The starting design was a 124-residue nanobody (VHH) that sat with its CDR loops and part of its framework across a helix and neighboring loops of the target, a pyridoxamine 5'-phosphate oxidase Alr4036 family FMN-binding domain-containing protein from Erythrobacteraceae. All structures here were modeled, and the effects on binding are estimates that no experiment has tested.

Target sequence: MYEDFGEIRADVTDRLTHAVTDRSVPMHTPVVATADADARVMVLRGVERGGWLLRFHTDARAPKVAAILCDPRIAVLSYDKQAKIQLRMRGRARIERDGARVEEAWAESTNFARRCYLGDAPGQSSPVPTSGLPEAFETSEPADAQLVPARPNFALLMVEVEEIDWFSLAHSGHRRALLTPDEARWIAP

Starting design: QVQLVESGGGLVQAGGSLRLSCAASRRISNPLLSAWFRQAPGKEREFVAKIEWSNDRTTYGDSVKGRFTISRDNAEYLVYLQMDSLKPEDTAVYYCAAVELVYEGGGIGYNLYWGQGTQVTVSS

This is the structural model for those sequences.
């Protein structure tokens, strides 16, 4: 099936690149784990350098941002049950709050997607069930002017991937490879 | 300028307990998170425990879960680490950290504070 590292690198690049726009694939919503022993599902919003730089969006007020500031080590995990391919990516995260990449990402987002940055800070306690959103925008899209206070809460979570643990769980025989940008090697499943 | 100061470290026999404290030199206005980390000689820094200030949610590293408890005192931004059932593997320098949300120039920024560390030594 996969016989050389060139095929594996191409598989990784293709899966990650496709996942940015294809909501049906598992790499669209990978698990992102921070060094504080915590994890959550996040949406993959961009891929650069053939998969070695990943972009996620985050609320700047989120506790995971504080965790990354304390210790930037990060992992990104996805398993495609149909393909039986697991990607386990490790590297370092950084938070970007301003600059060209951030402005471009904000500009490309819909006003419906931007509305969560008008809401309560993630993780804030509530005595009642809540969406965290302003009531006016639970089902409707804000106008541009109404989103001005949201922008300061928008940040990018960038992941500089340092290694990719590619694992094929195919029934015919498991295979596993460890990749860095410059090297690759087979490892035991 | 906030300085974090750890106290309560020392030498203890295996199976014993210690309570570490982390005091801030002055009030932290908008704390997001406080945490404890540790570093043994020749090893990378390891996460121990965190507490989120907005909801008191706590999380622990696997090696200490069930034995260590993080807590905070609302009055003076004191953060504690109660360490029970200590093992020789817990020997390390323990650091507290805090992240404060700040508002600057129309945006959001952060201050990250680290303490200088306190030694914990667990003898068998």
């Amino acid at each position: 099936m996969y016989e050389d590292f060139g095929e594996i690198r191409a598989d990784v690049t293709d899966r990650l690149t496709h996942a940015v726009t294809d909501r049906s694939v598992p790499m669209h919503t990978p698990v992102v784990a921070t060094a504080d022993a915590d994890a959550r599902v996040m949406v993959l919003r961009g891929v650069e350098r053939g998969g070695w730089l990943l972009r996620f969006h985050t609320d700047a007020r989120a506790p995971k941002v504080a965790a990354i500031l304390c210790d930037p080590r990060i992992a990104v995990l996805s398993y495609d049950k149909q393909a039986k391919i697991q990607l386990r990516m490790r590297g370092r995260a950084r938070i970007e709050r301003d600059g060209a990449r951030v402005e471009e990402a904000w500009a490309e987002s819909t006003n419906f997607a931007r509305r969560c940055y008008l809401g309560d800070a993630p993780g804030q306690s509530s005595p009642v069930p809540t969406s965290g959103l302003p009531e006016a925008f639970e089902t409707s899209e804000p106008a541009d002017a109404q989103l001005v206070p949201a922008r300061p809460n928008f940040a990018l979570l960038m992941v500089e991937v340092e290694e990719i643990d590619w694992f094929s769980l195919a029934h015919s025989g498991h295979r596993r490879a460890l990749l860095t940008p410059d090297e690759a090697r087979w490892i035991a499943p | 300028q906030v300085q974090l100061v750890e106290s309560g470290g020392g030498l203890v026999q295996a199976g014993g307990s210690l309570r570490l404290s982390c005091a801030a030199s002055r009030r932290i206005s908008n704390p997001l998170l406080s945490a404890w980390f540790r570093q043994a000689p020749g090893k990378e820094r390891e996460f121990v425990a965190k507490i989120e200030w907005s909801n008191d949610r706590t999380t622990y590293g696997d090696s200490v879960k069930g034995r260590f408890t993080i807590s905070r005192d609302n009055a003076e931004y004191l953060v504690y680490l109660q360490m029970d059932s200590l093992k020789p593997e817990d020997t390390a320098v323990y650091y507290c950290a805090a992240v404060e949300l700040v508002y600057e120039g129309g945006g959001i920024g952060y201050n990250l504070y680290w303490g200088q560390g306190t030694q914990v030594t667990v003898s068998s």

Numbering runs sequentially along each chain and follows no antibody scheme. The binder's Leu32, Leu33 and Val99 gathered around Ala66 on the target helix, and its Phe37, Arg45, Leu112 and Trp114 met Cys70 further along. In CDR2, Lys50 formed salt bridges with target Asp36 and Asp38 and Arg57 with Asp38, while Ser54 and Asn55 reached the target loop from Gly123 to Ser125. The CDR3 residues Leu101, Ile108 and Tyr110 covered the area around target Ala60, Arg61 and Arg97. This design was the first running best.

The first candidate combined S54K and R57Q in CDR2, and its predicted binding was much weaker. Ser54 had made a backbone hydrogen bond to target Ser125, and Arg57 a salt bridge with target Asp38. Neutral glutamine cannot replace that charge pairing, which may have mattered, but the variant found no reliable pose and neither substitution was tested alone.

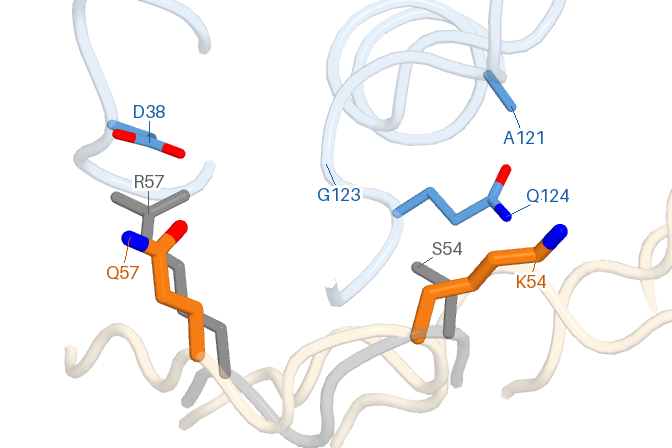
S54K and R57Q near target Asp38, Ala121, Gly123 and Gln124, with old side chains in gray, new ones in orange and target residues in blue. Dashes in these pictures mark polar contacts in a single prediction; the discussion ignores those that don't recur across predictions.

With L33Y in CDR1, modeled engagement with the target faded sharply. Leu33 had rested against target Ala66, and tyrosine brought a larger ring and a hydroxyl to that spot. The model could not place this variant with confidence, so the contacts offered no explanation.

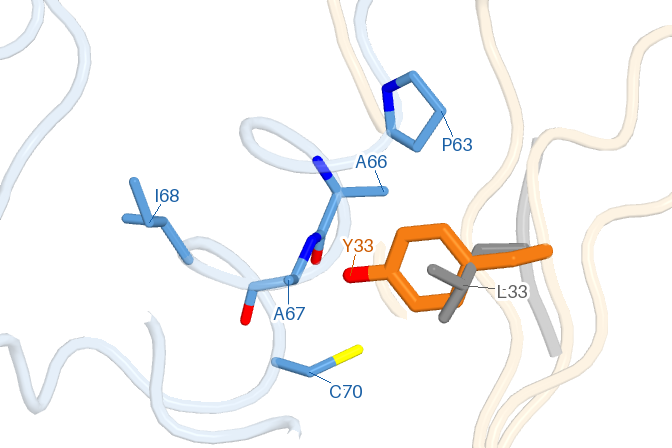
L33Y beside target Pro63, Ala66, Ala67 and Cys70.

Y110E in CDR3 was expected to lower affinity greatly. Tyr110 had hydrogen-bonded to the backbone of target Ala60 and lain against Ala60, Val65, Leu69 and Arg97. No dependable pose emerged with glutamate, whose short, charged side chain was probably a poor substitute for a ring on this largely nonpolar patch.

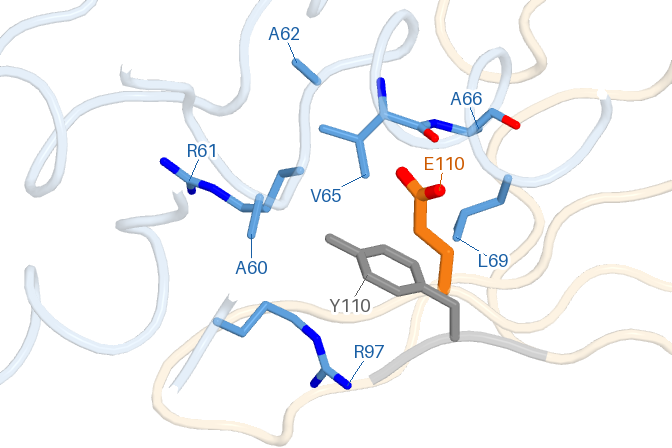
Y110E among target Ala60, Val65, Leu69 and Arg97.

Predicted binding after V99I and I108V, both in CDR3, was far weaker. Val99 had touched target Ala66, while Ile108 had fitted against target Arg61 and Asn153 and made a backbone hydrogen bond to Arg97. One side chain gained a carbon and the other lost one, yet the complex became uncertain. A close fit at either site could account for that.

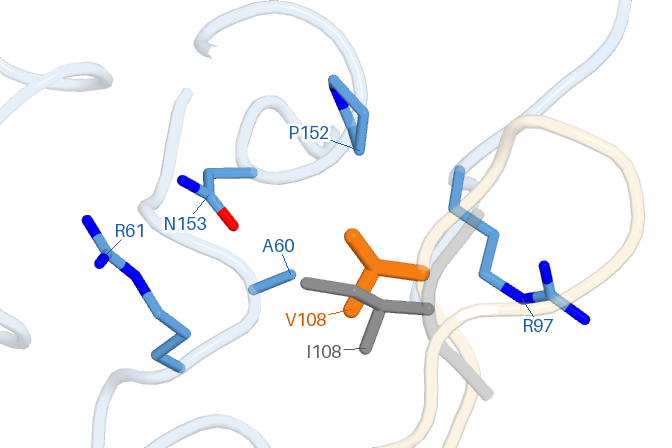
I108V near target Arg61, Arg97, Pro152 and Asn153.

The candidate with I108P and L112W in CDR3 likely engaged the target less well. Pro108 lay against target Arg97 and Pro152 without the former backbone hydrogen bond, and Trp112 met target Leu69 where leucine had met Cys70. The pose shifted. The binder's Leu33, Phe47 and Lys50 gained contact with Cys70, but Arg45 lost its hydrogen bonds to target Cys70 and Arg73, and Phe47 left target Asp36. The added packing apparently did not repay those losses.

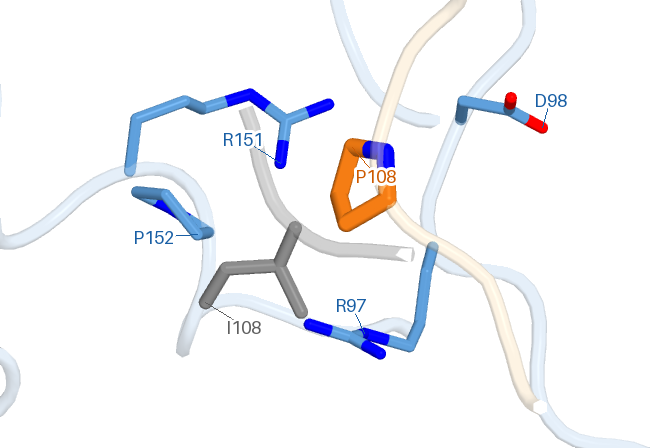
I108P near target Arg97, Asp98, Arg151 and Pro152.

L33W together with Y110L was expected to cut affinity steeply. Tryptophan replaced the leucine on target Ala66, and leucine replaced the tyrosine bonded to target Ala60. Leu110 was still hydrophobic but had neither ring nor hydroxyl. With no credible pose, the two effects could not be separated.

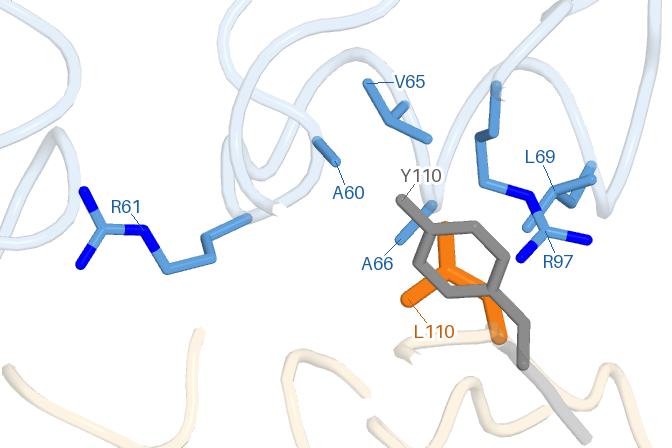
Y110L among target Ala60, Val65, Leu69 and Arg97.

Computed binding after N55H in CDR2 and I108P in CDR3 was much weaker. Asn55 had hydrogen-bonded to the backbone of target Gly123, and Ile108 to target Arg97 through its own backbone. Histidine has a different reach, and proline constrains the chain and lacks an amide hydrogen, so both bonds may have been at risk. The variant had no settled position on the target.

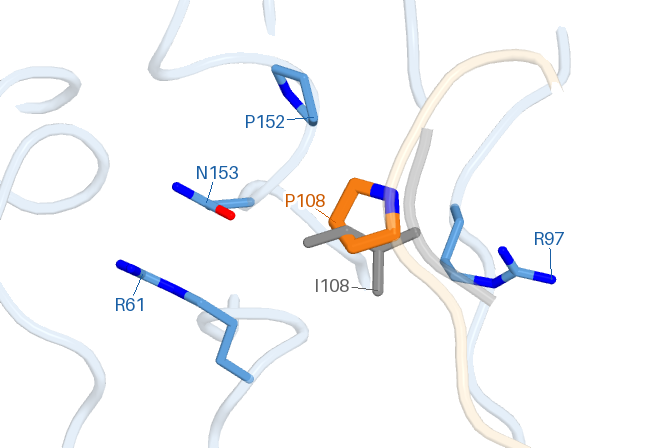
I108P beside target Arg61, Arg97, Pro152 and Asn153.

With S54Q in CDR2 and G107R in CDR3, predicted engagement intensified. Gln54 lost the backbone hydrogen bond to target Ser125 and only brushed Arg61 and the loop from Ala121 to Ser125. Gly107 had just grazed target Pro152, whereas Arg107 formed a salt bridge with target Asp98. That charge pair was a plausible source of the gain, though it was not tested separately. Both substitutions were carried into the new running best.

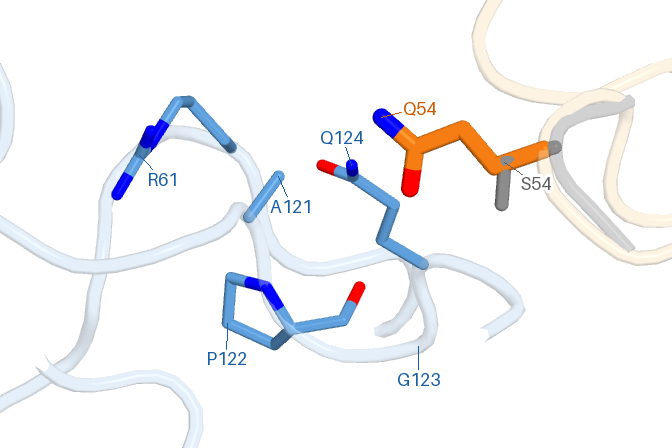
S54Q near target Arg61, Ala121, Pro122, Gly123 and Gln124.

L33Y, now made alongside Gln54 and Arg107, was expected to lower affinity considerably. Leu33 still sat on target Ala66 in the running best. Its replacement again gave no trustworthy pose, and the reason remained unclear.

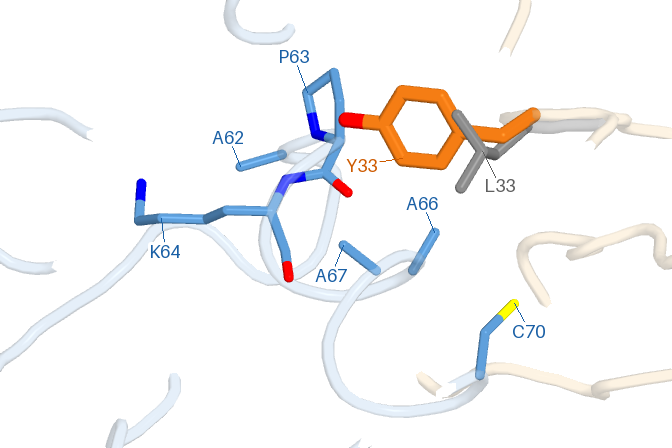
L33Y beside target Ala62, Pro63, Ala66, Ala67 and Cys70.

Modeled binding after L101V in CDR3 was weaker. Leu101 had leaned on target Arg61, but valine kept no consistent contact with the target. An arginine's long stem offers a nonpolar surface, and the shorter side chain probably could not reach it.

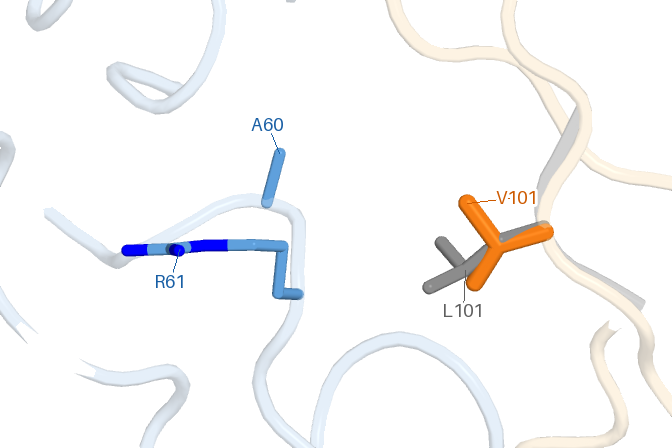
L101V near target Ala60 and Arg61.

The Y110A variant's predicted engagement fell away steeply, and no convincing pose remained. A methyl group could neither make tyrosine's hydrogen bond to target Ala60 nor span Val65, Leu69 and Arg97. Because alanine added no charge or bulk, the result suggested that the tyrosine itself was helping to anchor the binder.

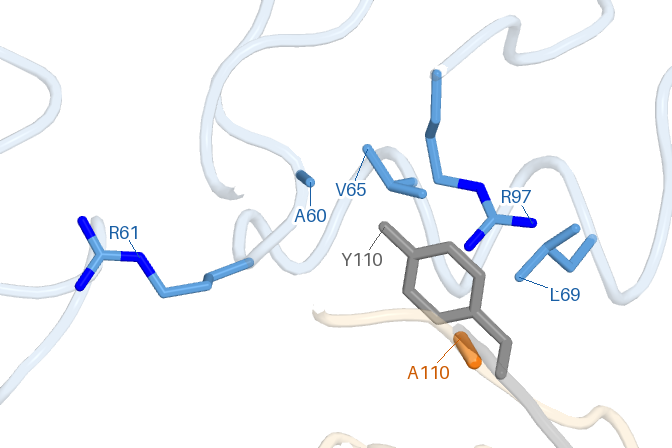
Y110A among target Ala60, Val65, Leu69 and Arg97.

L33Y paired with N55H was expected to reduce affinity sharply. The pair replaced the leucine on target Ala66 and the asparagine that both touched and hydrogen-bonded to target Gly123. The pose was unresolved, as it had been with L33Y alone on this running best, so little could be learned about histidine.

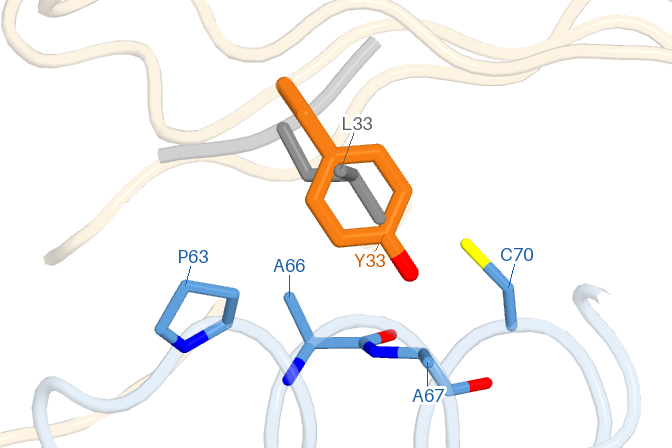
L33Y beside target Pro63, Ala66, Ala67 and Cys70.

Predicted binding after L32Y in CDR1 and Y110E was far weaker, with no reliable placement. Leu32 had by now been touching target Arg61 as well as Ala66, and Tyr110 had held its usual patch around target Val65 and Leu69. Y110E alone had been very damaging in the starting design and may have sufficed here, leaving the effect of Tyr32 unknown.

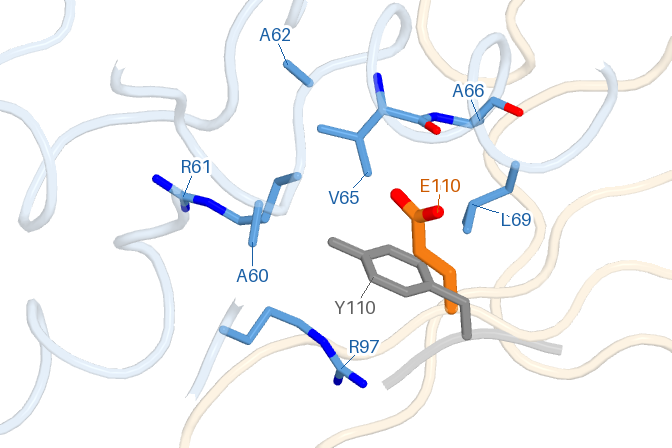
Y110E among target Ala60, Arg61, Val65, Leu69 and Arg97.

The candidate with Q54Y and G109D likely engaged the target more strongly. Where glutamine had made only glancing contact, Tyr54 lay against target Pro63, Ala121, Gly123 and Gln124, hydrogen-bonded to the backbone of Arg61 and restored the backbone bond to Ser125. In CDR3, Asp109 formed a salt bridge with target Arg97, which glycine had scarcely reached. The binder's Asn55 no longer packed on target Gly123. A ring filling space beside the loop and an acid facing an arginine could both have helped, and the two went forward together in the new running best.

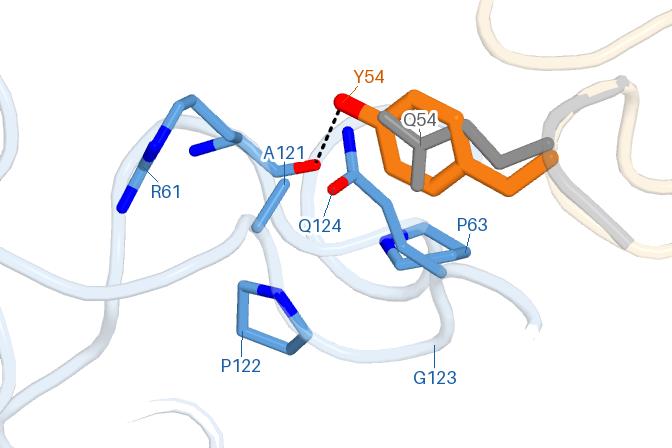
Q54Y among target Arg61, Pro63, Ala121, Gly123 and Gln124.

L32M with V99I was expected to lower affinity by a wide margin. Leu32 had been nestled against target Arg61, Ala62, Pro63 and Ala66, with Val99 also on Ala66. Both replacements were hydrophobic, yet the model found no firm pose. Shape may have mattered here as much as chemistry, although V99I was never tried by itself.

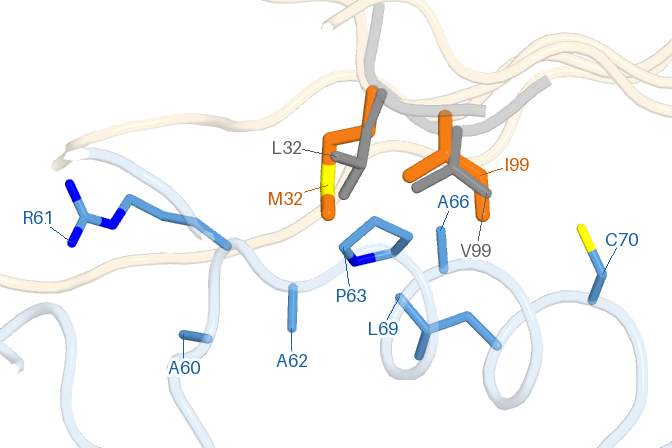
L32M and V99I near target Arg61, Ala62, Pro63 and Ala66.

Computed binding after L101T and I108F was much weaker. Thr101 failed to hold the contact with target Arg61, as valine had, again suggesting too short a reach. Phe108 kept the backbone bond to target Arg97 and lay against Ala60, Arg61 and Arg97, but gave up isoleucine's contacts with Pro152 and Asn153. The binder's Leu32 also lost touch with target Arg61, Ala62 and Pro63, so the disturbance extended beyond CDR3.

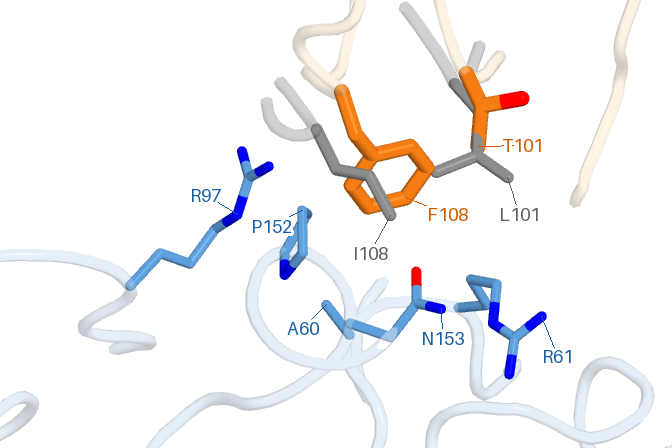
I108F and L101T near target Ala60, Arg61, Arg97, Pro152 and Asn153.

With L33Y made on the running best that held Tyr54 and Asp109, predicted engagement intensified. Leu33 had touched target Ala66 and Ala67. Tyr33 kept both, extended to Pro63, Cys70 and Asp36, and hydrogen-bonded to Asp36, so its ring covered the helix while its hydroxyl found a polar partner. Only Q54Y and G109D distinguished this candidate from the ninth, where the same substitution fared very poorly. They may have steadied a pose that could accept the ring. Tyr33 was kept in the new running best.

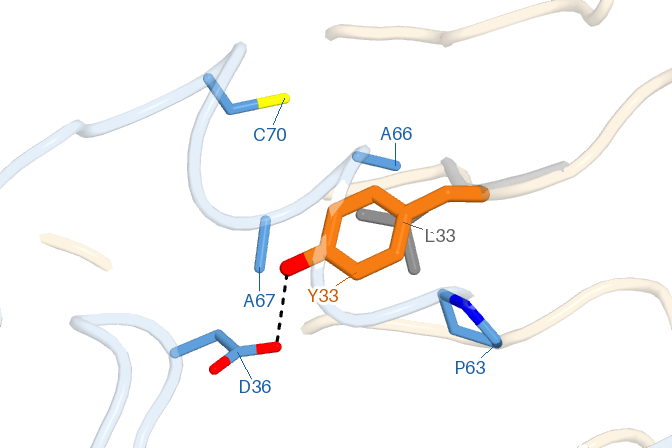
L33Y among target Asp36, Pro63, Ala66, Ala67 and Cys70.

Y33P was expected to lower affinity drastically, and it left no well-defined pose. Proline could neither hydrogen-bond to target Asp36 nor cover the helix from Pro63 to Cys70 as tyrosine had. Its constrained backbone may also have distorted CDR1.

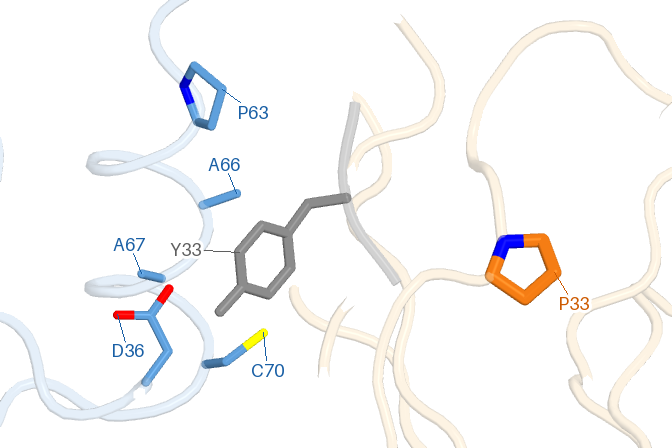
Y33P near target Asp36, Pro63, Ala66, Ala67 and Cys70.

The best design overall was the seventeenth candidate, which differed from the start by L33Y, S54Y, G107R and G109D. Its interface was modeled with confidence, and its predicted binding was far stronger than that of the starting design.

Final design: QVQLVESGGGLVQAGGSLRLSCAASRRISNPLYSAWFRQAPGKEREFVAKIEWYNDRTTYGDSVKGRFTISRDNAEYLVYLQMDSLKPEDTAVYYCAAVELVYEGGRIDYNLYWGQGTQVTVSS

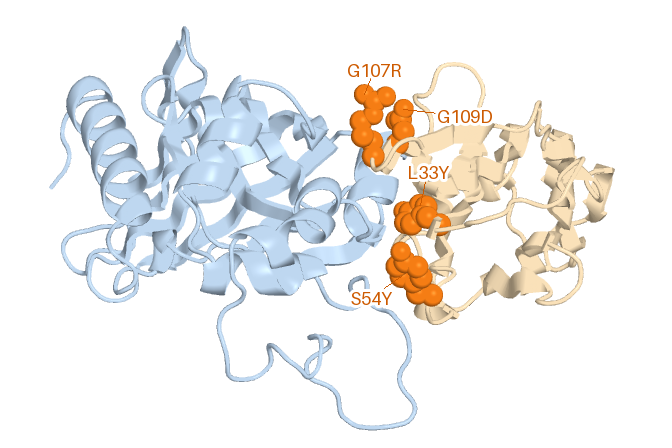
The whole final complex, with the target in pale blue, the binder in pale orange and the side chains that differ from the start as orange spheres.

The predictions favored a binder that covered the target helix from Pro63 to Cys70 with nonpolar side chains and aromatic rings able to hydrogen-bond. Tyr110 did this at target Ala60, Val65 and Leu69, Tyr54 between target Arg61 and the Ala121 to Ser125 loop, and Tyr33 between the helix and target Asp36, though Tyr33 helped only once Tyr54 and Asp109 were present. The binder's Leu32, Val99, Leu101 and Ile108 supplied aliphatic packing around target Arg61 and Ala66, and its Phe37 and Trp114 covered target Cys70.

The favored designs also matched the target's charges, with Lys50 and Arg57 facing its Asp36 and Asp38 and with Asp109 facing its Arg97. Arg107 was retained, but its salt bridge to target Asp98 was not among the final contacts. The predictions argued against a small or acidic residue at binder position 110, a shorter side chain at 101 and proline at 33. Changes at 32, 55, 57, 99, 108 and 112 also fared poorly, but were made only in pairs, so the case against each was less certain.